Designing a nanobody against an Aeromonas schubertii deaminase

The surface that the binder comes to cover is a helix, a nearby strand and their adjoining loops, a mix of hydrophobic, polar and charged residues. It belongs to the target, 2-iminobutanoate/2-iminopropanoate deaminase from Aeromonas schubertii.

Target sequence: MVAGGVKEQAEQCLKNIKAIIESVDHVIDDVVKVNVFLKNIEDIDAVNEVYATFFPGGVPARRIVGVSALPKDALVQIDVVVSNAEGTPPQA

Starting nanobody: QVQLVESGGGLVQPGGSLRLSCAASGSLSSMDIVGWYRQAPGEQRESVASMQDDGTTNYADSVKGRFTISRDNAKNTVALQMNSLKPEDTAVYYCHAFRDIGGRTSLYWGQGTQVTVSS

Predicted starting complex, target first:
Amino acid sequence: MVAGGVKEQAEQCLKNIKAIIESVDHVIDDVVKVNVFLKNIEDIDAVNEVYATFFPGGVPARRIVGVSALPKDALVQIDVVVSNAEGTPPQA
Amino acid sequence: QVQLVESGGGLVQPGGSLRLSCAASGSLSSMDIVGWYRQAPGEQRESVASMQDDGTTNYADSVKGRFTISRDNAKNTVALQMNSLKPEDTAVYYCHAFRDIGGRTSLYWGQGTQVTVSS
Repeated sequence: MVAGGVKEQAEQCLKNIKAIIESVDHVIDDVVKVNVFLKNIEDIDAVNEVYATFFPGGVPARRIVGVSALPKDALVQIDVVVSNAEGTPPQA
Repeated sequence: QVQLVESGGGLVQPGGSLRLSCAASGSLSSMDIVGWYRQAPGEQRESVASMQDDGTTNYADSVKGRFTISRDNAKNTVALQMNSLKPEDTAVYYCHAFRDIGGRTSLYWGQGTQVTVSS
């Protein structure tokens, strides 16, 4: 069982993701898609409060997935897709 | 604003079947998730079945193989076929719909329909 309510769990998820992204020389702004797995859909407002501190303005594409259960009785799980493409191709 | 109205609940004996239907006043085709939650007295509301806009479904383990969610966009309805019903399926069943546009979320619930499985 993970500690804390859904806001605490969402914050820990996003902090962990940010740390992982930075360990491979990316930044949070390189995230292009976010999947949010949510056990109780009514928790979305609480998740959104935390989410907005990491992704203001809804920049990455987001998908909310309703689930009946998560590992270790978690209330929320988050994963991301990070862009590998950074630059504009050179012109001759 | 979307209104959701459930129907099809009732009293059924164990092993029986019911089909719940949810009619929407607004377009269900614009929703990211449609589905069903249930709540027994004194229990937390739990997800039973959901369908994403791409048709991907998710079911609670306790209902897999017995319940089937379906959606009819032309009739603007979502349904839950419940087979092999058990006393533990007794609950109020709520239709829900959810939309997320760029982080702005809208969540809609029906008023609920009672399902009672008892001999």

Residues are numbered sequentially along each chain, not by an antibody scheme. Every structure and outcome here is a computer prediction, and none has been measured.

Each mutant is made from, and compared with, the best design so far, called the template. Substitutions are always in the binder, mostly in its three variable loops, CDR1, CDR2 and CDR3. The first template is the starting nanobody, which has no reliably modelled position on the target.

1. What happens when CDR3 takes G102L and T105N together? The pair is predicted to be deleterious. Leucine adds bulk where glycine allowed a flexible backbone, and asparagine swaps a hydroxyl for an amide. Neither template nor mutant docks convincingly, so contacts cannot explain the result, and neither substitution can be blamed alone.

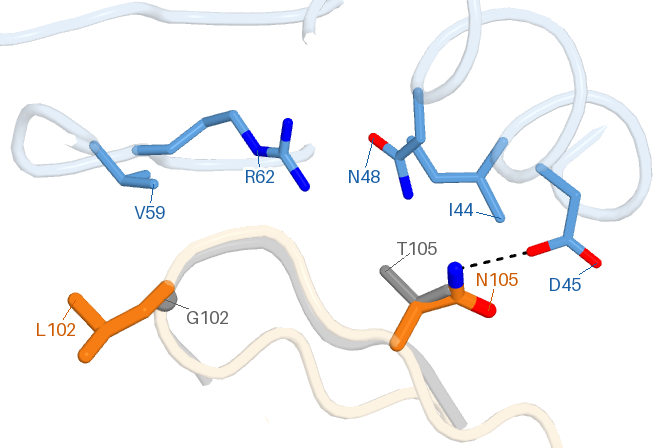
T105N and G102L near target Ile44, Asp45, Asn48, Val59 and Arg62, with old side chains in gray, new ones in orange and target residues in blue. The close-ups each come from a single predicted structure, whose polar contacts are dashed; the text counts only contacts that most of the models share.

2. How does the binder fare with N58G in CDR2 and G102W in CDR3? This mutant is a predicted loss. One site gives up its amide side chain while the other acquires a large aromatic ring. The placement is uncertain before and after, and the two effects cannot be separated.

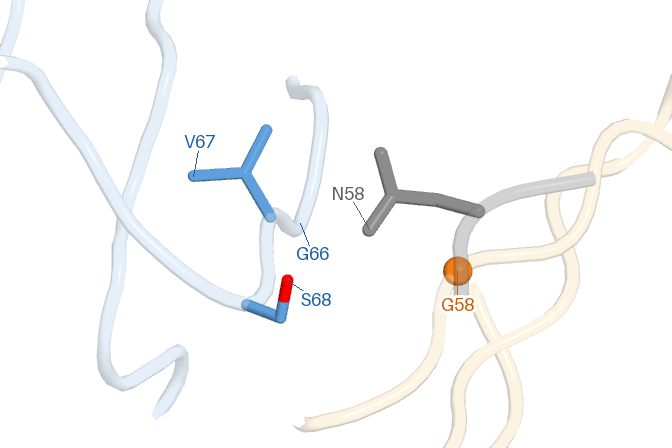
N58G beside target Gly66, Val67 and Ser68.

3. What does Q52D do in CDR2? The substitution is predicted to be deleterious. It shortens the side chain and trades a neutral amide, which can donate hydrogen bonds, for a negative carboxylate, which cannot. With no trustworthy complex for either design, the cause remains open.

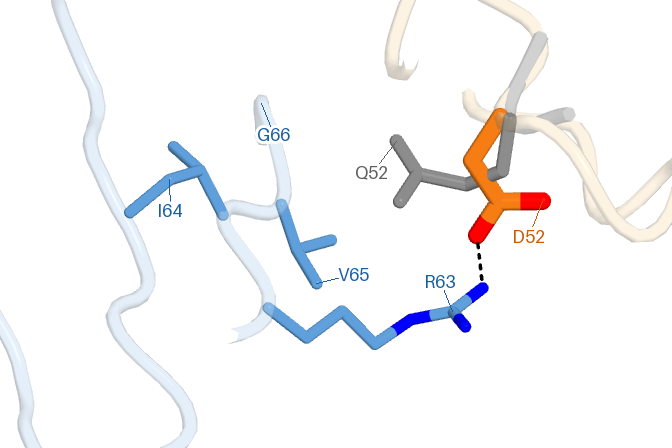
Q52D beside target Arg63, Ile64, Val65 and Gly66.

4. Suppose I33W in CDR1 is combined with D100M in CDR3? The result is a predicted loss. Position 33 grows much larger and position 100 loses its charge, but the nanobody still finds no definite seat, so there are no dependable contacts to compare.

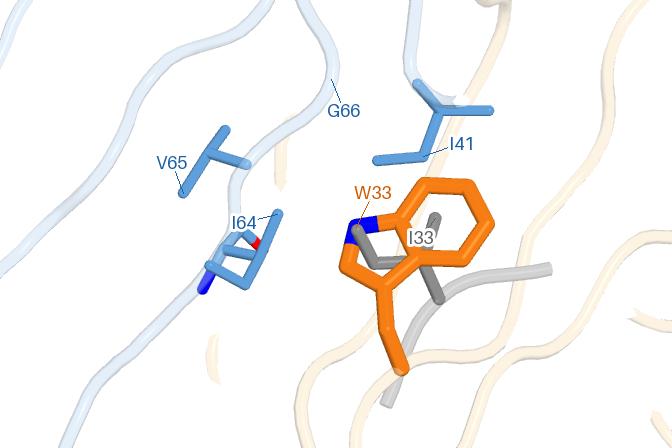
I33W with target Ile41, Ile64, Val65 and Gly66.

5. What about D100E, which keeps the charge at this CDR3 position? It is predicted to be deleterious. Glutamate is only one methylene longer than aspartate, and the poorly defined complexes do not reveal why that matters. The starting nanobody remains the template.

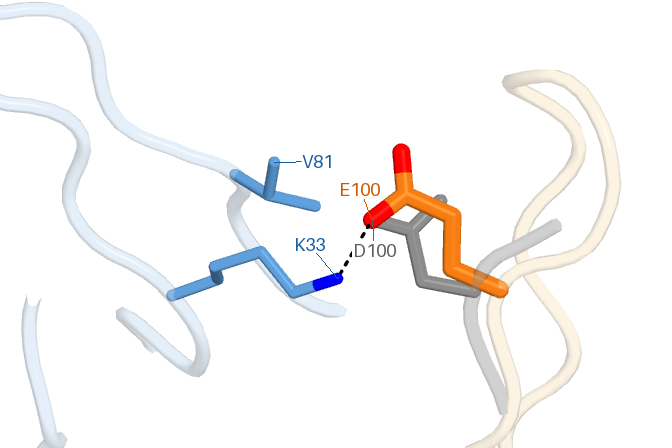
D100E near target Lys33 and Val81, with the old binder superimposed on the new pose.

6. What follows from H96F, at the base of CDR3? A large predicted gain follows, and this mutant becomes the template. The histidine version has no reliable placement, and the new Phe96 itself makes no consistent contact with the target, so direct contacts do not explain the gain. A nonpolar ring may support the loop or suit the nearby target Ile41 better than a polar one.

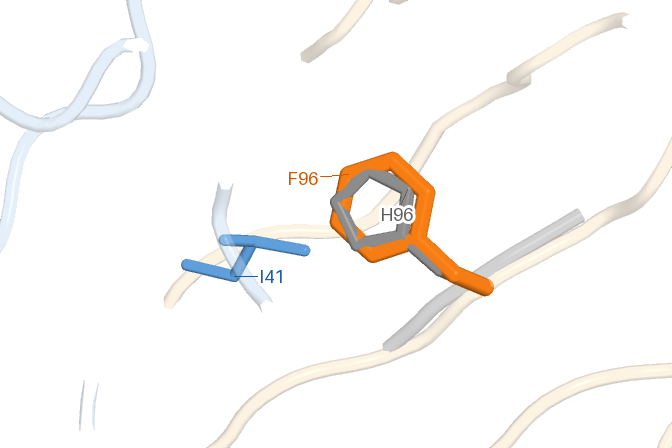
H96F near target Ile41.

7. How does the template respond to L107Q in CDR3? The substitution is predicted to be deleterious. Leu107 rests against Ile41 and Glu42 on the target helix, whereas glutamine only grazes those residues, Ile44 and Asp45. A polar amide is probably a poorer cover than leucine for the hydrophobic Ile41.

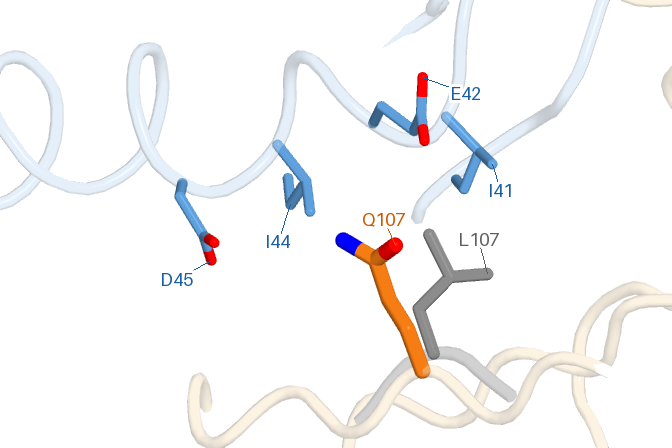
L107Q with target Ile41, Glu42, Ile44 and Asp45.

8. What is the effect of I33E in CDR1? It brings a large predicted loss. The binder's Ile33 lies against Ile64 and Val65 of the target strand, and with glutamate the complex is no longer modelled with confidence. Pressing a charge against these nonpolar side chains would mean shedding water with little in return, a likely reason for the loss.

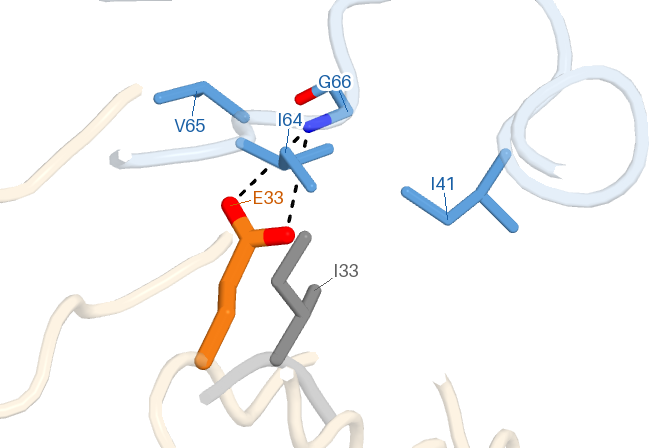
I33E with target Ile41, Ile64, Val65 and Gly66.

9. And if L107F puts an aromatic ring into CDR3? This is predicted to be strongly deleterious. Leucine's fit against target Ile41 and Glu42 gives way to a complex with no dependable arrangement. Taken with the glutamine mutant, this suggests that the site needs leucine's shape as well as its hydrophobicity.

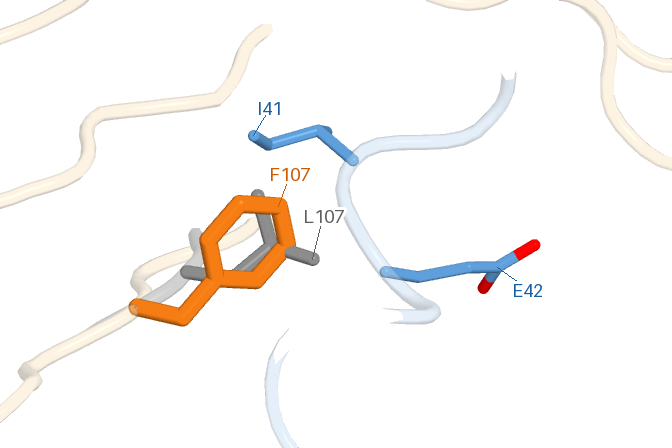
L107F beside target Ile41 and Glu42.

10. What comes of F98W, one aromatic residue for another in CDR3? The mutant shows a large predicted loss. Phe98 nestles among target Ile41, Ile44 and Ile64, spanning helix and strand, while the tryptophan version has no convincing placement. The larger double ring may not fit the space between these isoleucines.

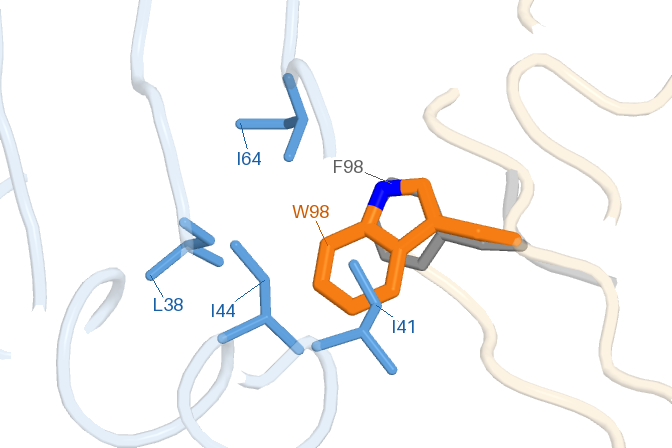
F98W with target Leu38, Ile41, Ile44 and Ile64, the mutant superimposed on the earlier design's pose.

11. Does removing a methyl group from CDR3, with T105S, make a difference? It is predicted to be beneficial, and the mutant becomes the template, carrying H96F with it. Thr105 touches target Ile44 and forms a hydrogen bond with Asn48. Serine keeps these interactions and adds a hydrogen bond to target Arg62, perhaps because the unbranched side chain can orient its hydroxyl more freely.

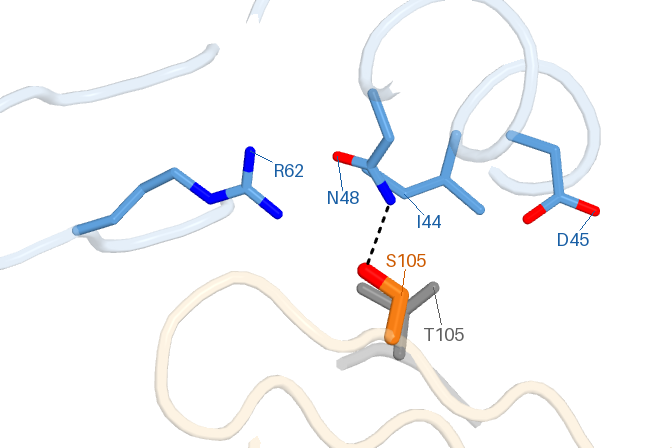
T105S with target Ile44, Asp45, Asn48 and Arg62.

12. What happens when I33L gives CDR1 an isomer of the same side chain? The outcome is a large predicted loss. Isoleucine sits firmly against target Ile64, but leucine merely brushes Ile41, Ile64, Val65 and Gly66. The binder's Gln52 also shifts toward target Arg63, losing its contact with Val65 and its hydrogen bond to the Gly66 backbone. Moving the branch point seems enough to unsettle the fit along the strand.

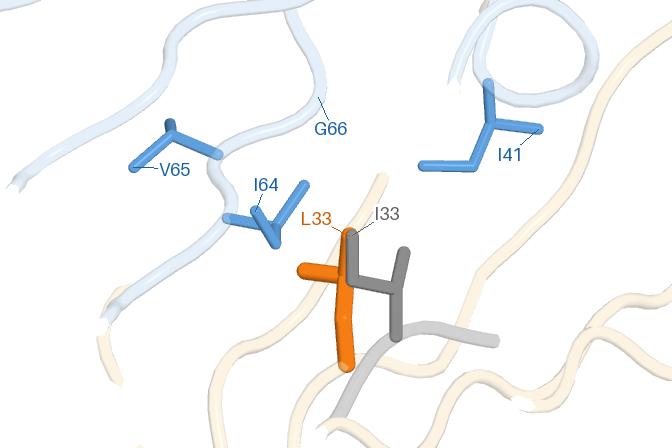
I33L with target Ile41, Ile64, Val65 and Gly66.

13. How does I33D fare at the same CDR1 site? It is predicted to be strongly deleterious. Aspartate gains a hydrogen bond to the backbone of target Gly66 but gives up the packing against Ile64. Elsewhere in the binder, Gln52 loses its own bond to Gly66, Asn58 leaves target Val67, and Phe96 loses a contact it has by now made with Ile41. The new bond apparently cannot replace isoleucine's nonpolar fit.

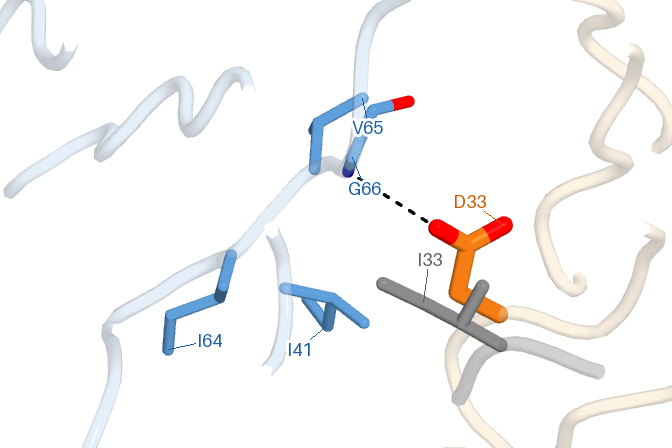
I33D with target Ile41, Ile64, Val65 and Gly66.

14. What do G103W and L107H do together in CDR3? They produce a large predicted loss. Gly103 only skims target Asn48 and Arg62, whereas tryptophan bonds to Asn48 through its backbone and lies against Tyr51, Ala52, Gly57 and Gly58. His107 exchanges leucine's packing on target Ile41 and Glu42 for a hydrogen bond to Asp45. The backbone of binder Gly102 picks up target Arg62, but Ser105 loses its bond to that arginine and Gln52 loses its bond to Gly66. New contacts evidently need not make up for displaced ones, though the two substitutions cannot be judged separately.

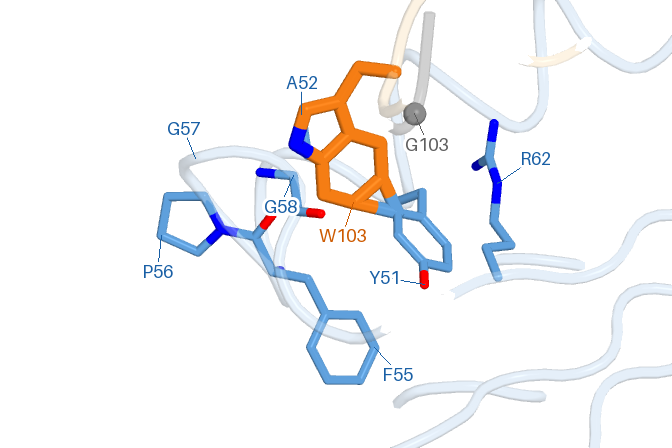
G103W with target Tyr51, Ala52, Phe55, Pro56, Gly57, Gly58 and Arg62.

15. How much does D53N matter in CDR2? It is predicted to be strongly deleterious. Asp53 forms a salt bridge with target Arg63, while asparagine holds no lasting contact with the target. The two side chains are nearly the same size, so the negative charge is probably what counts.

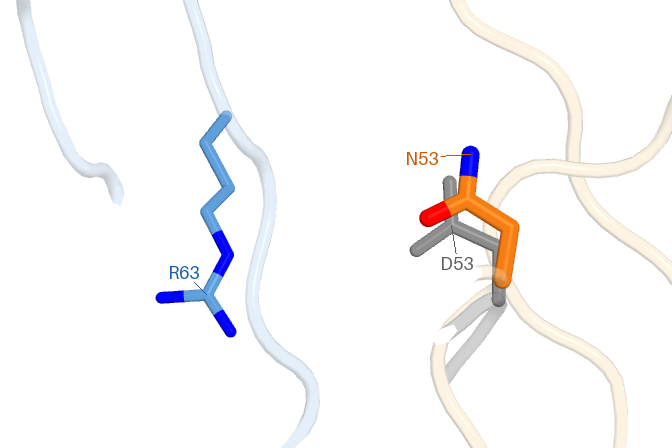
D53N beside target Arg63.

16. What results from Q52N in CDR2 along with I101V in CDR3? The pair is a predicted gain, and the mutant becomes the template. Gln52 forms hydrogen bonds with the backbone of target Ile64 and Gly66 and touches Val65, while the shorter asparagine keeps only the Gly66 bond. Position 101 has no persistent target contact as either isoleucine or valine. The binder also loses the bond from its Tyr59 backbone to target Ser68, and the contact of its Trp109 with Ile41. The contacts do not account for the gain, and neither substitution can claim it alone.

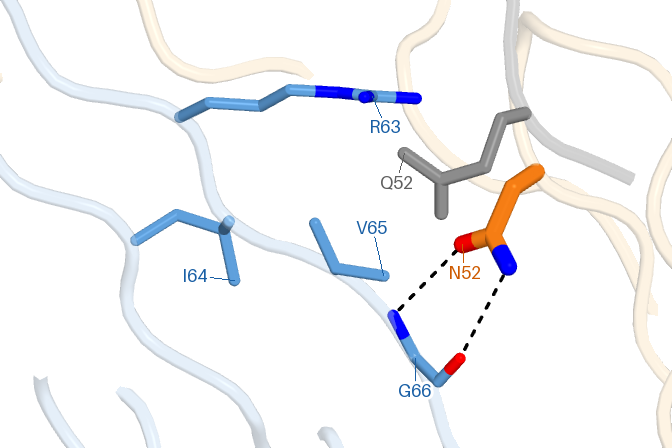
Q52N beside target Arg63, Ile64, Val65 and Gly66.

17. What if F96K places a positive charge at the base of CDR3? The substitution is predicted to be strongly deleterious. Phe96 leans on target Ile41, and lysine keeps that contact while adding a salt bridge with Glu42. Binder Ile33 now touches Ile41 too, but Tyr37 in the binder's framework loses its hydrogen bonds to target Asn40 and the Ile41 backbone, along with its packing against Ile41. As histidine also does poorly here, the position seems to suit a nonpolar ring better than a polar or charged group.

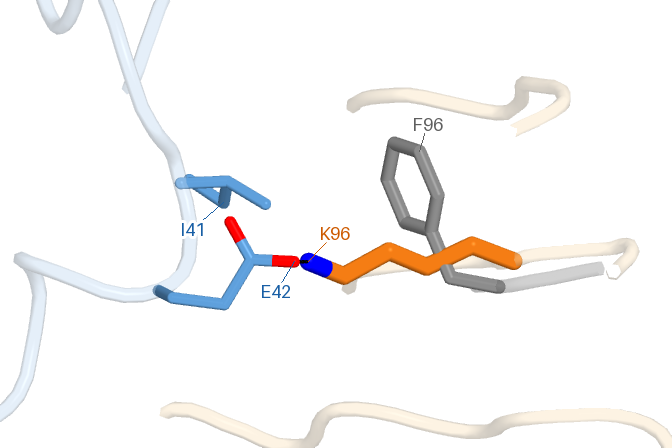
F96K beside target Ile41 and Glu42.

The best design overall is mutant 16, which carries Q52N, H96F, I101V and T105S. It is a large predicted gain over the starting nanobody, and its interface is modelled with confidence.

Final nanobody: QVQLVESGGGLVQPGGSLRLSCAASGSLSSMDIVGWYRQAPGEQRESVASMNDDGTTNYADSVKGRFTISRDNAKNTVALQMNSLKPEDTAVYYCFAFRDVGGRSSLYWGQGTQVTVSS

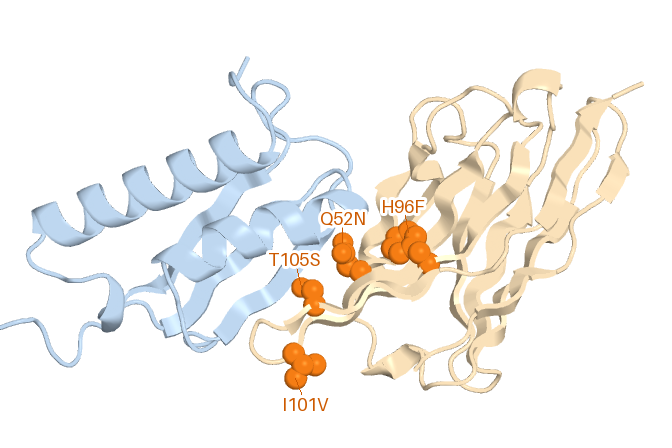
The whole final complex, with the target in pale blue, the binder in pale orange and the side chains that differ from the start as orange spheres.

What does this target want from a binder? The predictions favor closely fitted nonpolar side chains over its Ile41, Ile44 and Ile64. The binder's Phe98 spans these isoleucines, Phe96 and Leu107 cover Ile41, and Ile33 meets Ile64. From the framework, Tyr37 holds target Asn40 and Ile41, while Arg45 forms a salt bridge with Glu42 and Trp109 rests against it.

Around that center, the predictions favor acids facing the target's arginines: binder Asp53 and Asp54 at Arg63, and Asp100 at Arg62. Small polar side chains complete the rim, with binder Ser105 bonding to Asn48 and Arg62, Asn52 to the Gly66 backbone, and Asn58 to the backbone of Gly66 and Ser68. The backbone of binder Gly103 also bonds to Arg62.

The predictions argue against charge at binder positions 33 and 96, a polar side chain at 107, larger side chains at 98 and 107, and removing the charge at 53. Even leucine in place of Ile33 is disfavored, and a new hydrogen bond or salt bridge is not expected to help when it comes at the expense of the surrounding fit.